The antibody Fv covered a surface of the ribosomal silencing factor RsfS, from Ignavibacteriota, made up of strands, adjoining loops and a helical stretch. Exposed aromatic and aliphatic side chains lay there among acidic ones.

Target sequence: MAVTVKKPRTVKGFATLCAQLAAEKLAENIQILDLTKIESAPADYFVICTCQSDTQVRAVAGIVEQGGKEAGSGIPRSEGWDSQWIIIDFFDVVVHIMHHEARDFYKLEKMWSDAEFSILNENSNVVPLKAPTKNSKKSVEIVPEKE

Starting design: VH: EVQLVQSGPELKKPGASVKVSCKASGYTFRFYFMNWVRQAPGQGLEWMGWIAVGTGKTTYADDFKGRFVFSLDTSVSTAYLQISSLKAEDTAVYYCERVPPIDNWGQGTLVTVSS VL: DIQVTQSPSSLSASVGDRVTITCITSTDKVTLLNWYQQKPGKVPKLLISGASNLQPGVPSRFSGSGSGTDFTLTISSLQPEDVATYYCLQLYDMLATFGQGTKVEIK

A model of the two together, with the target as the first chain:
């Protein structure tokens, strides 16, 4: 199923498009973080994904950057094109494309654990991963399942 | 074009405090982590800890829990290291280091503690 | 408690020699290890990340290898500009620890 680039109507829709573009290049462990309730957050949404090689990091970053531009974001700011972690700043949405070693060490999702987390289901629709609750906390294993 | 410019050398007496600044430019400050690294004269590098600039969350190496405090002023893209109750053994060059995605170092700040 | 043992503490070699520096970590649970170079009077510089990933602009004579607790930095053919102190940095559980350094000189 190929991602068709179309103009999202919302910031969340744009974050979803970025996640879908990353999935097209087989990025793994793709998470969408809603930061809108975090007062000092540097964006409204993060999209965080994992790659298995430096080459895949660049390929995923390329499709996300181009797809975001085609969707009307304007020219993003980006950095880290020769490293294990590329950041693409679409201002309201920031996409983090990380080699698995960097993802595992920096634990970016733990740093932003107060965010509301979502993932893509098998139909490329956004579904909640786990909403924080006041009464109990249960660990949720995030396992992107594809053959 | 990325630059980390640190404050100048400091001469302090034991028991005083010092605040080292590290002003960042050429990138979006809040996306990155800032490491602090110490090097006493003639000695090796010591990792002191880091601050996640976007959240202000800090992690300190065990030897640096207590008298060493990392802080930020994001309005001027500056990270700070504050050292209280200075001891002679705190005499060192203190570096700020931006990681990731690209490694960048400040020029270092010599703090000398002597009576 | 994270501890890293780097060896040797110093070495002297001729131009063109193969140089090997090792780091042994205190835990086998984590294996993210970086190598830094510090030339005399200069700030440190990252050479290798994640045991083997050569940083941009670093000459190909530098390589890193290892896993588990044993890690190696190799300079395949030592050059005069490689005179420096080399440090490994072990990253584990959101903490990091430098090795004590290896001073490399030309004899």
């Amino acid at each position: 199923m190929a991602v068709t680039v179309k103009k999202p109507r919302t910031v969340k829709g744009f974050a979803t498009l970025c996640a879908q573009l990353a999935a097209e290049k087989l990025a793994e462990n793709i998470q969408i973080l809603d930061l809108t309730k975090i007062e000092s957050a540097p964006a409204d949404y993060f999209v965080i994904c994992t790659c298995q090689s430096d080459t895949q990091v660049r390929a995923v970053a390329g499709i996300v950057e181009q797809g975001g531009k085609e969707a009307g974001s304007g020219i993003p700011r980006s950095e880290g094109w020769d490293s294990q972690w590329i950041i693409i700043d679409f201002f309201d949405v920031v996409v983090h494309i990380m080699h698995h070693e960097a993802r595992d060490f920096y634990k970016l999702e733990k740093m932003w654990s107060d965010a509301e987390f979502s993932i893509l289901n098998e139909n490329s629709n956004v579904v909640p991963l786990k909403a924080p609750t006041k009464n109990s906390k249960k660990s949720v294993e995030i396992v992107p399942e594809k053959e | 074009e990325v630059q980390l410019v640190q404050s100048g050398p400091e001469l302090k007496k034991p028991g005083a405090s010092v605040k080292v600044s590290c002003k960042a430019s050429g990138y979006t400050f809040r996306f990155y982590f800032m490491n602090w690294v110490r090097q006493a004269p003639g000695q090796g590098l010591e990792w002191m800890g880091w601050i996640a600039v976007g959240t202000g969350k800090t992690t300190y190496a065990d030897d640096f829990k207590g008298r060493f405090v990392f802080s930020l002023d994001t309005s001027v893209s500056t990270a700070y290291l504050q050292i209280s109750s200075l001891k002679a053994e705190d005499t060192a060059v203190y570096y700020c280091e931006r990681v990731p995605p690209i490694d960048n170092w400040g020029q270092g700040t010599l703090v000398t503690v002597s009576s | 408690d994270i501890q890293v043992t780097q060896s040797p503490s110093s070495l002297s070699a001729s131009v063109g020699d193969r140089v090997t520096i090792t780091c042994i970590t205190s835990t086998d649970k984590v294996t993210l290890l970086n190598w830094y170079q510090q030339k005399p009077g200069k700030v440190p510089k990252l050479l290798i990340s994640g045991a083997s990933n050569l940083q941009p602009g670093v000459p190909s004579r530098f390589s890193g290898s290892g896993s588990g607790t044993d890690f190696t930095l190799t300079i395949s053919s030592l050059q005069p500009e490689d005179v420096a102190t080399y440090y490994c940095l072990q990253l584990y559980d959101m903490l990091a620890t430098f090795g004590q350094g290896t001073k490399v000189e030309i004899k």

All structures and binding outcomes described here were computed, and none was measured. Binder residues carry H: or L: for the heavy or light chain, while target residues have no prefix. Numbering is sequential along each chain and follows no antibody scheme. Each variant was built on the incumbent, the best design up to that point, and compared with it.

## Variant 1: CDR-H1 and CDR-H3

With H:R30N and H:R98Y, the Fv was expected to be a weaker binder, and the starting design remained the incumbent. H:Arg30 had hydrogen-bonded to the Ser40 backbone, whereas the shorter asparagine only lay against Pro42. H:Arg98 had formed a salt bridge with Glu79, but tyrosine found no stable partner, and neighbouring H:Tyr32 also lost its hydrogen bond to Glu79. Leaving that carboxylate without these partners was plausibly costly, though the mutations were not separated.

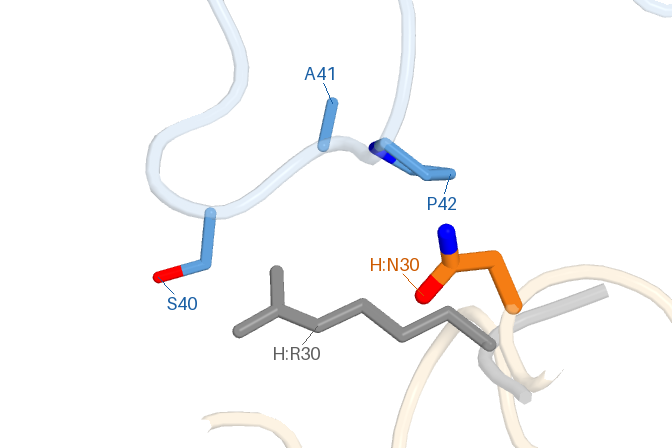
H:R30N beside Ser40, Ala41 and Pro42, with the old side chain gray, the new one orange and target residues blue. Each close-up shows one of several predicted models, with close polar atoms joined by dashes; the text follows the consensus of the predictions, so the two can differ.

## Variant 2: CDR-L3

L:M94Q left the expected binding about the same and was not kept. Like methionine, glutamine rested against Lys107, and it added a hydrogen bond to the Tyr106 backbone. That bond may merely have repaid the cost of taking an amide out of water.

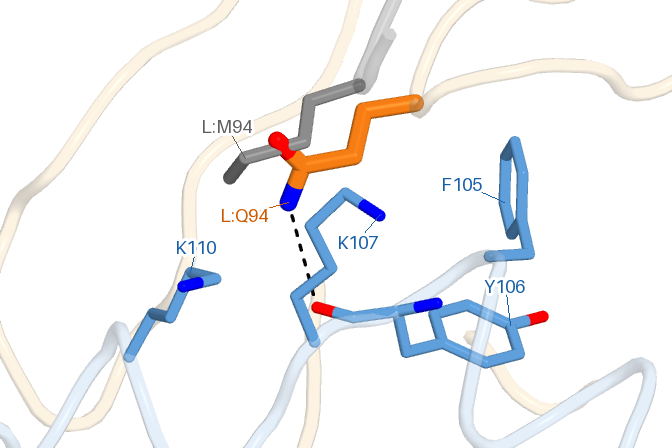
L:M94Q with Phe105, Tyr106, Lys107 and Lys110.

## Variant 3: CDR-L2

The L:P56Y variant was expected to be neither a stronger nor a weaker binder, so the incumbent stood. Proline had sat against the loop residue Asp82, which the larger tyrosine only grazed. This contact apparently contributed little.

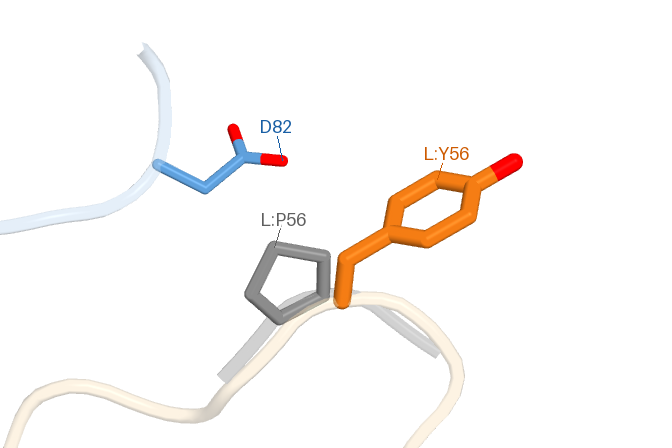
L:P56Y near Asp82, with the old binder superimposed on the new pose.

## Variant 4: CDR-H2 and CDR-L3

Combining H:A52H with L:L91M gave what was expected to be a stronger binder, and it became the incumbent. H:Ala52 had touched Met111 alone, while histidine reached Trp112 as well. L:Met91 lay against Phe105 just as leucine had. A ring covering more of the hydrophobic helical surface offered a plausible explanation, but the gain could be assigned only to the pair.

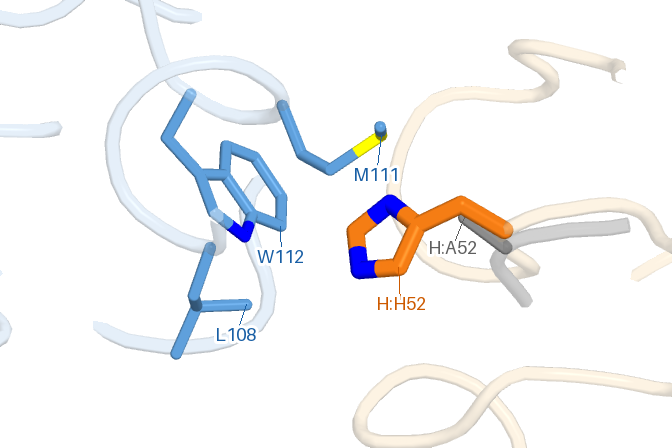
H:A52H with Leu108, Met111 and Trp112.

## Variant 5: CDR-H2 and CDR-L2

H:T55I together with L:G50R was expected to make a much weaker binder, and both were dropped. Isoleucine added Met111 to threonine's contact with Trp112. Where glycine had only brushed Gln84, arginine packed against it and formed a salt bridge with Asp54. However, the pose shifted, and H:Lys57 lost its packing on Met111 and its hydrogen bonds to the Lys110 and Met111 backbone. The added bulk may have displaced the Fv from a better overall fit.

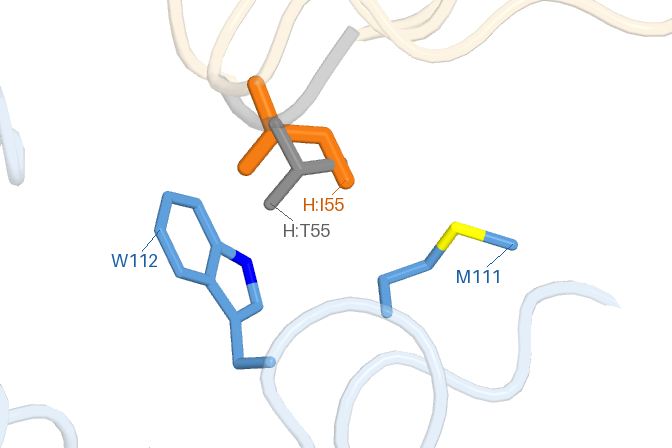
H:T55I with Met111 and Trp112.

## Variant 6: CDR-H1 and CDR-H2

A weaker binder was expected from H:R30K plus H:G54N, leaving the incumbent in place. Lysine kept the contact with Pro42 but lost arginine's packing and backbone hydrogen bond at Ser40. Asparagine pressed against Trp112, which glycine had scarcely reached, and H:Tyr32 came away from Ile87. Either the missing bond or crowding at H:54 could have been responsible.

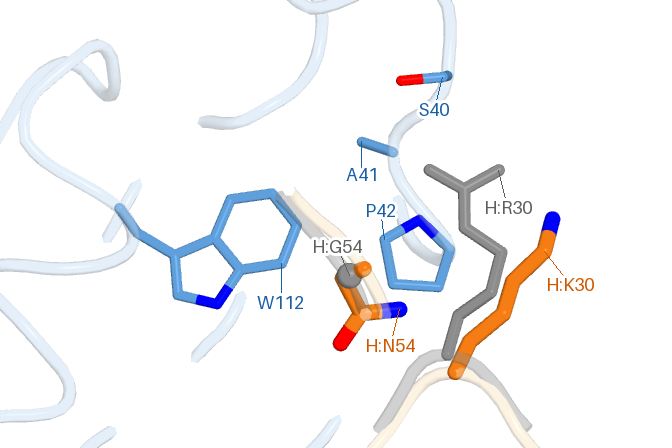
H:R30K and H:G54N with Ser40, Ala41, Pro42 and Trp112.

## Variant 7: CDR-H1 and CDR-L3

The variant carrying H:F33Y and L:Y92R was expected to be a far weaker binder and was discarded. H:Phe33 had nestled among Trp85, Tyr106 and Met111; in the altered pose, tyrosine met Trp112 instead. L:Arg92 exchanged a marginal contact with Phe105 for a salt bridge to Asp114, while H:Pro101 left Glu79 and Gly80. A hydroxyl may have suited the hydrophobic cluster poorly, or the new charge pair may have drawn the Fv aside.

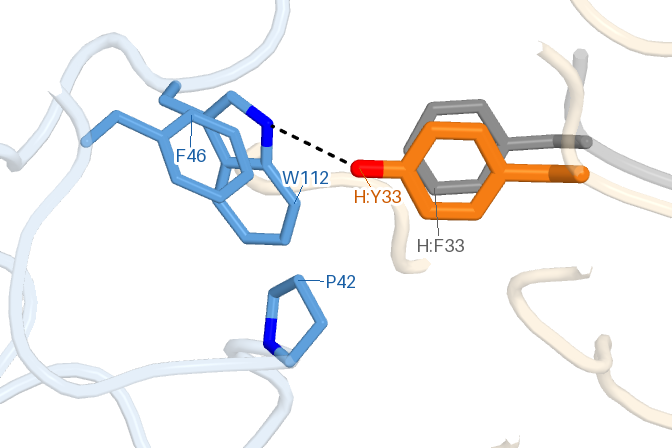
H:F33Y with Pro42, Phe46 and Trp112, the old binder overlaid on the new pose.

## Variant 8: CDR-H1

H:F31L alone was expected to yield a stronger binder, and this variant took over as the incumbent, retaining H:His52 and L:Met91. Phenylalanine had contacted Pro42, Ile87, Asp89 and Val94. Leucine kept Pro42 and Val94, gave up Ile87 and Asp89, and reached Phe46. The smaller, branched side chain probably fitted this hydrophobic site better, and may have spared the Asp89 carboxylate a nonpolar neighbour.

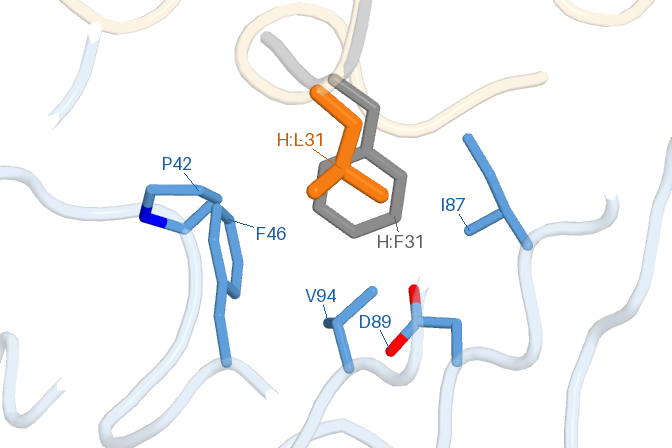
H:F31L among Pro42, Phe46, Ile87, Asp89 and Val94.

## Variant 9: CDR-L3

On the new incumbent, L:M94Q made no appreciable difference to expected binding and was set aside. Methionine here touched both Lys107 and Met111. Glutamine kept Lys107, lost Met111 and again bonded to the Tyr106 backbone, suggesting an even trade of nonpolar contact for polar.

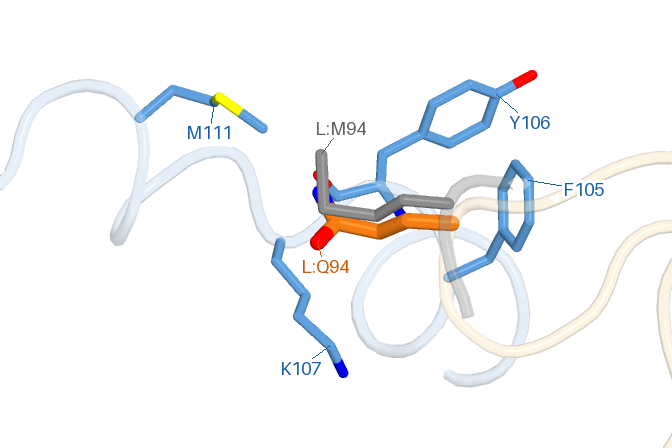
L:M94Q with Phe105, Tyr106, Lys107 and Met111.

## Variant 10: CDR-L1

With L:V30R, the Fv was expected to bind about as well as the incumbent, which stayed. Valine had made no lasting target contact, and arginine only skimmed Glu101 and Asp104. Its charge suited those acids, but it probably remained largely in solvent. A new salt bridge from L:Asp93 to Lys107 brought no evident benefit either.

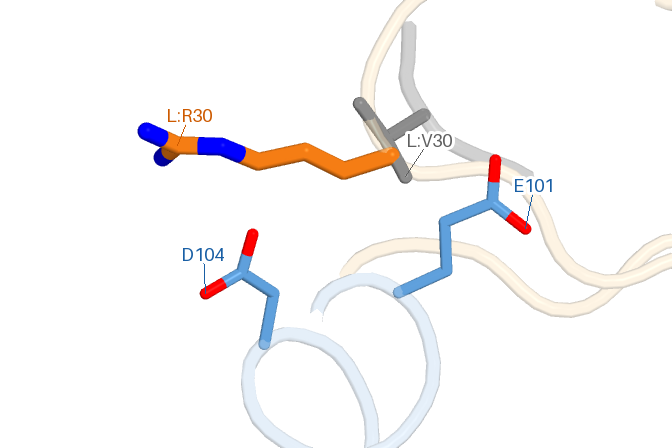
L:V30R near Glu101 and Asp104.

## Variant 11: CDR-H2

The single mutation H:G54M was expected to produce a weaker binder and was not carried forward. Glycine had hardly touched Trp112, whereas methionine packed against it, Ser40 and Ala41. Meanwhile H:Leu31 lost Pro42, and H:Phe33 lost Trp85 and Tyr106. Filling this space seemed to lever CDR-H1 away from its hydrophobic partners.

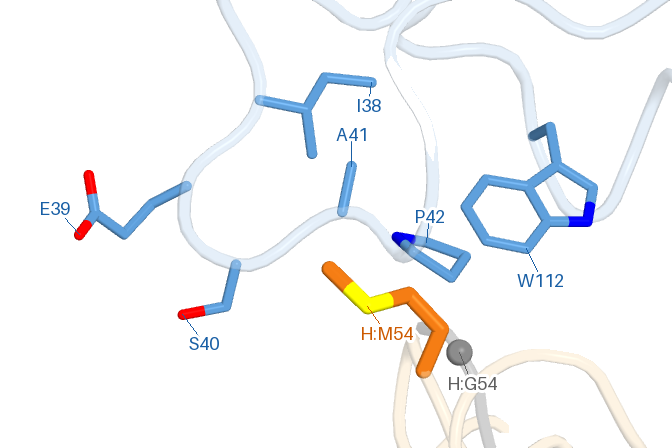
H:G54M with Ile38, Glu39, Ser40, Ala41, Pro42 and Trp112.

## Variant 12: CDR-H1 and CDR-L1

Pairing H:R30K with L:V30R gave an Fv expected to be a comparable binder, and neither mutation was adopted. This time lysine preserved the Ser40 backbone hydrogen bond along with the Pro42 contact, so it appeared able to stand in for arginine. L:Arg30 formed a salt bridge with Asp104 where valine had had no partner. Exposed charge pairs compete with water, which may explain the lack of gain.

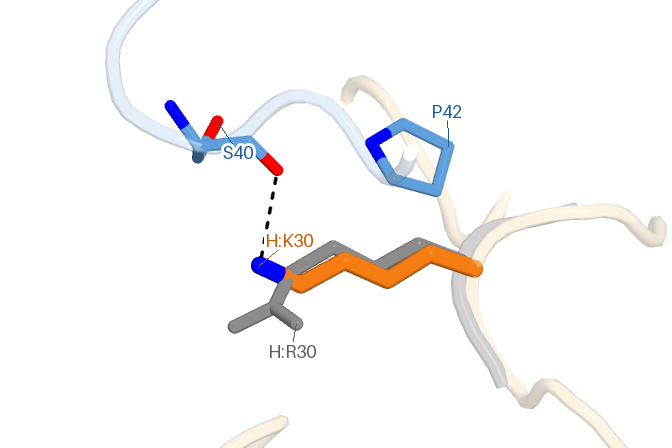
H:R30K beside Ser40 and Pro42.

## Variant 13: CDR-H2 and CDR-L3

H:G54E and L:Y92G together were expected to give a much weaker binder, so the incumbent held. Unlike glycine, glutamate hydrogen-bonded to Ser40 and packed against Ser40 and Trp112. L:92 remained at the fringe of Phe105 with or without its ring. These contacts did not explain so large a decline. Partial burial of a charge, strain at H:54 or a loosened CDR-L3 were all possible.

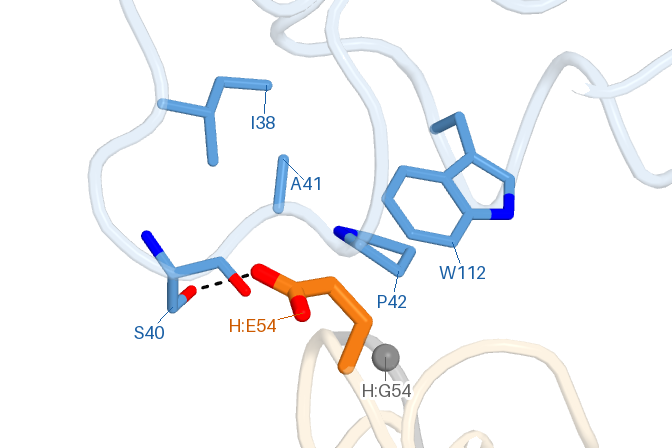
H:G54E with Ile38, Ser40, Ala41, Pro42 and Trp112.

## Variant 14: CDR-L1 and CDR-L3

When L:V30R was joined to L:M94Q, expected binding was essentially unchanged, as was the incumbent. Arginine, replacing the unengaged valine, now hydrogen-bonded to His100. L:Gln94 kept Lys107, gave up Met111 and bonded to the backbone of Phe105 and Tyr106. That L:Arg30 changed partners from one variant to the next suggested a mobile side chain with no preferred site.

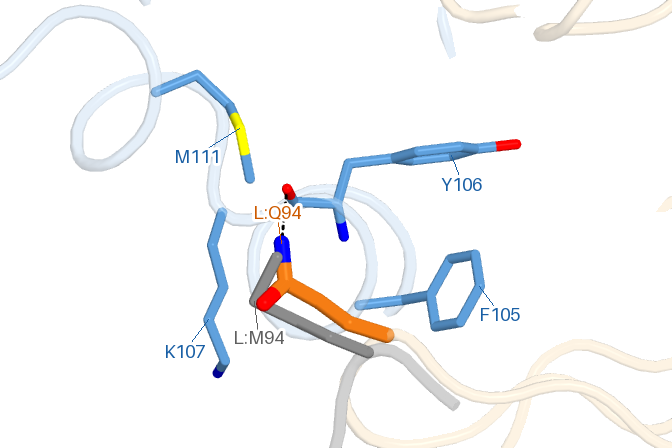
L:M94Q with Phe105, Tyr106, Lys107 and Met111.

## Variant 15: CDR-H1 and CDR-L3

H:R30K with the reversion L:M91L was expected to be an equally good binder, or nearly so, and did not replace the incumbent. Lysine again held the Ser40 backbone and Pro42, and leucine covered Phe105 as methionine had. Methionine at L:91 thus looked dispensable, although neither it nor H:His52 was ever tested alone.

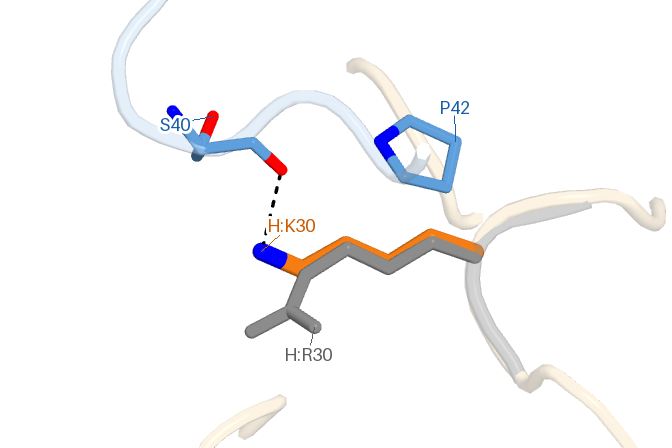
H:R30K with Ser40 and Pro42.

## Variant 16: CDR-L2

No clear change in binding was expected from L:S52T, and serine was retained. Serine had had no persistent contact, and threonine only just reached Asp54. An extra methyl group at the edge of the interface probably buried too little surface to matter.

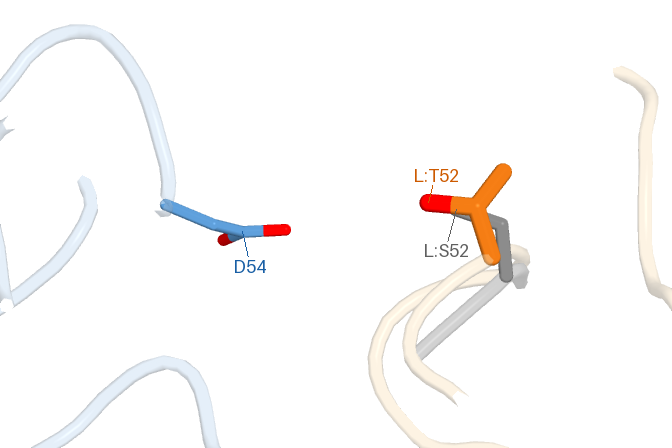
L:S52T near Asp54.

## Variant 17: CDR-L2

The L:N53T variant was expected to be a binder of similar strength, and the incumbent was kept. Threonine hydrogen-bonded to Asp54 as asparagine had, so either small polar donor seemed adequate for that carboxylate.

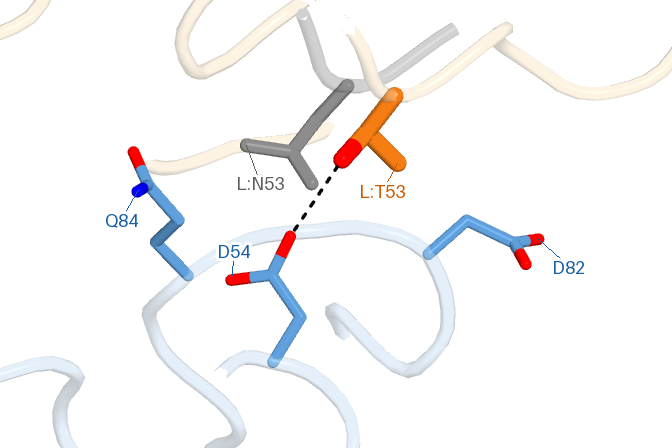
L:N53T with Asp54, Asp82 and Gln84.

## The final incumbent

The best design was variant 8, carrying H:F31L, H:A52H and L:L91M. It was expected to be a much stronger binder than the starting design, and its interface was predicted with confidence.

Final design: VH: EVQLVQSGPELKKPGASVKVSCKASGYTFRLYFMNWVRQAPGQGLEWMGWIHVGTGKTTYADDFKGRFVFSLDTSVSTAYLQISSLKAEDTAVYYCERVPPIDNWGQGTLVTVSS VL: DIQVTQSPSSLSASVGDRVTITCITSTDKVTLLNWYQQKPGKVPKLLISGASNLQPGVPSRFSGSGSGTDFTLTISSLQPEDVATYYCLQMYDMLATFGQGTKVEIK

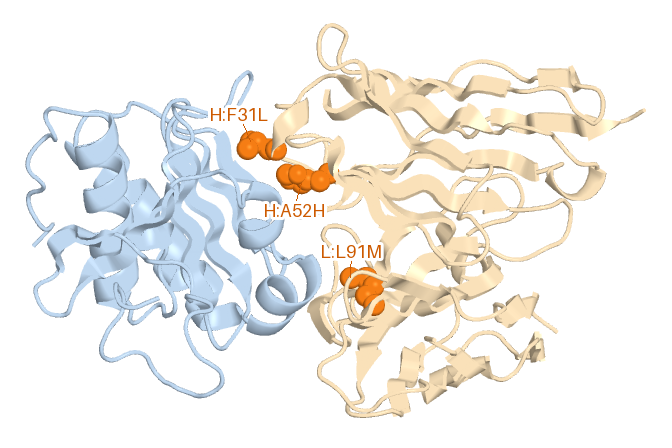
The whole final complex, with the target pale blue, the binder pale orange and side chains that differ from the start shown as orange spheres.

## What the target wanted

The predictions favored closely fitted hydrophobic contacts, carried mainly by the heavy chain. Leucine was preferred to phenylalanine at H:31, against Pro42, Phe46 and Val94. H:Phe33 and H:Pro100 covered Trp85 and Tyr106, and H:Pro101 lay along the strands. Histidine at H:52, spanning Met111 and Trp112, belonged to the favored pair of mutations, and either leucine or methionine at L:91 served for Phe105.

Around this core, the favored designs kept H:Arg98 and H:Tyr32 paired with Glu79, a long basic side chain at H:30 reaching the Ser40 backbone, and H:Lys57 bonded to the end of the helical stretch. The light-chain positions L:30, L:52, L:53, L:56 and L:94 tolerated the substitutions tried without predicted gain.

The predictions argued against replacing H:Gly54, since every variant that did so was expected to be a weaker binder, including methionine on its own. They also disfavored the pairs H:T55I with L:G50R and H:F33Y with L:Y92R, whose new salt bridges came with a shifted pose and the loss of established contacts.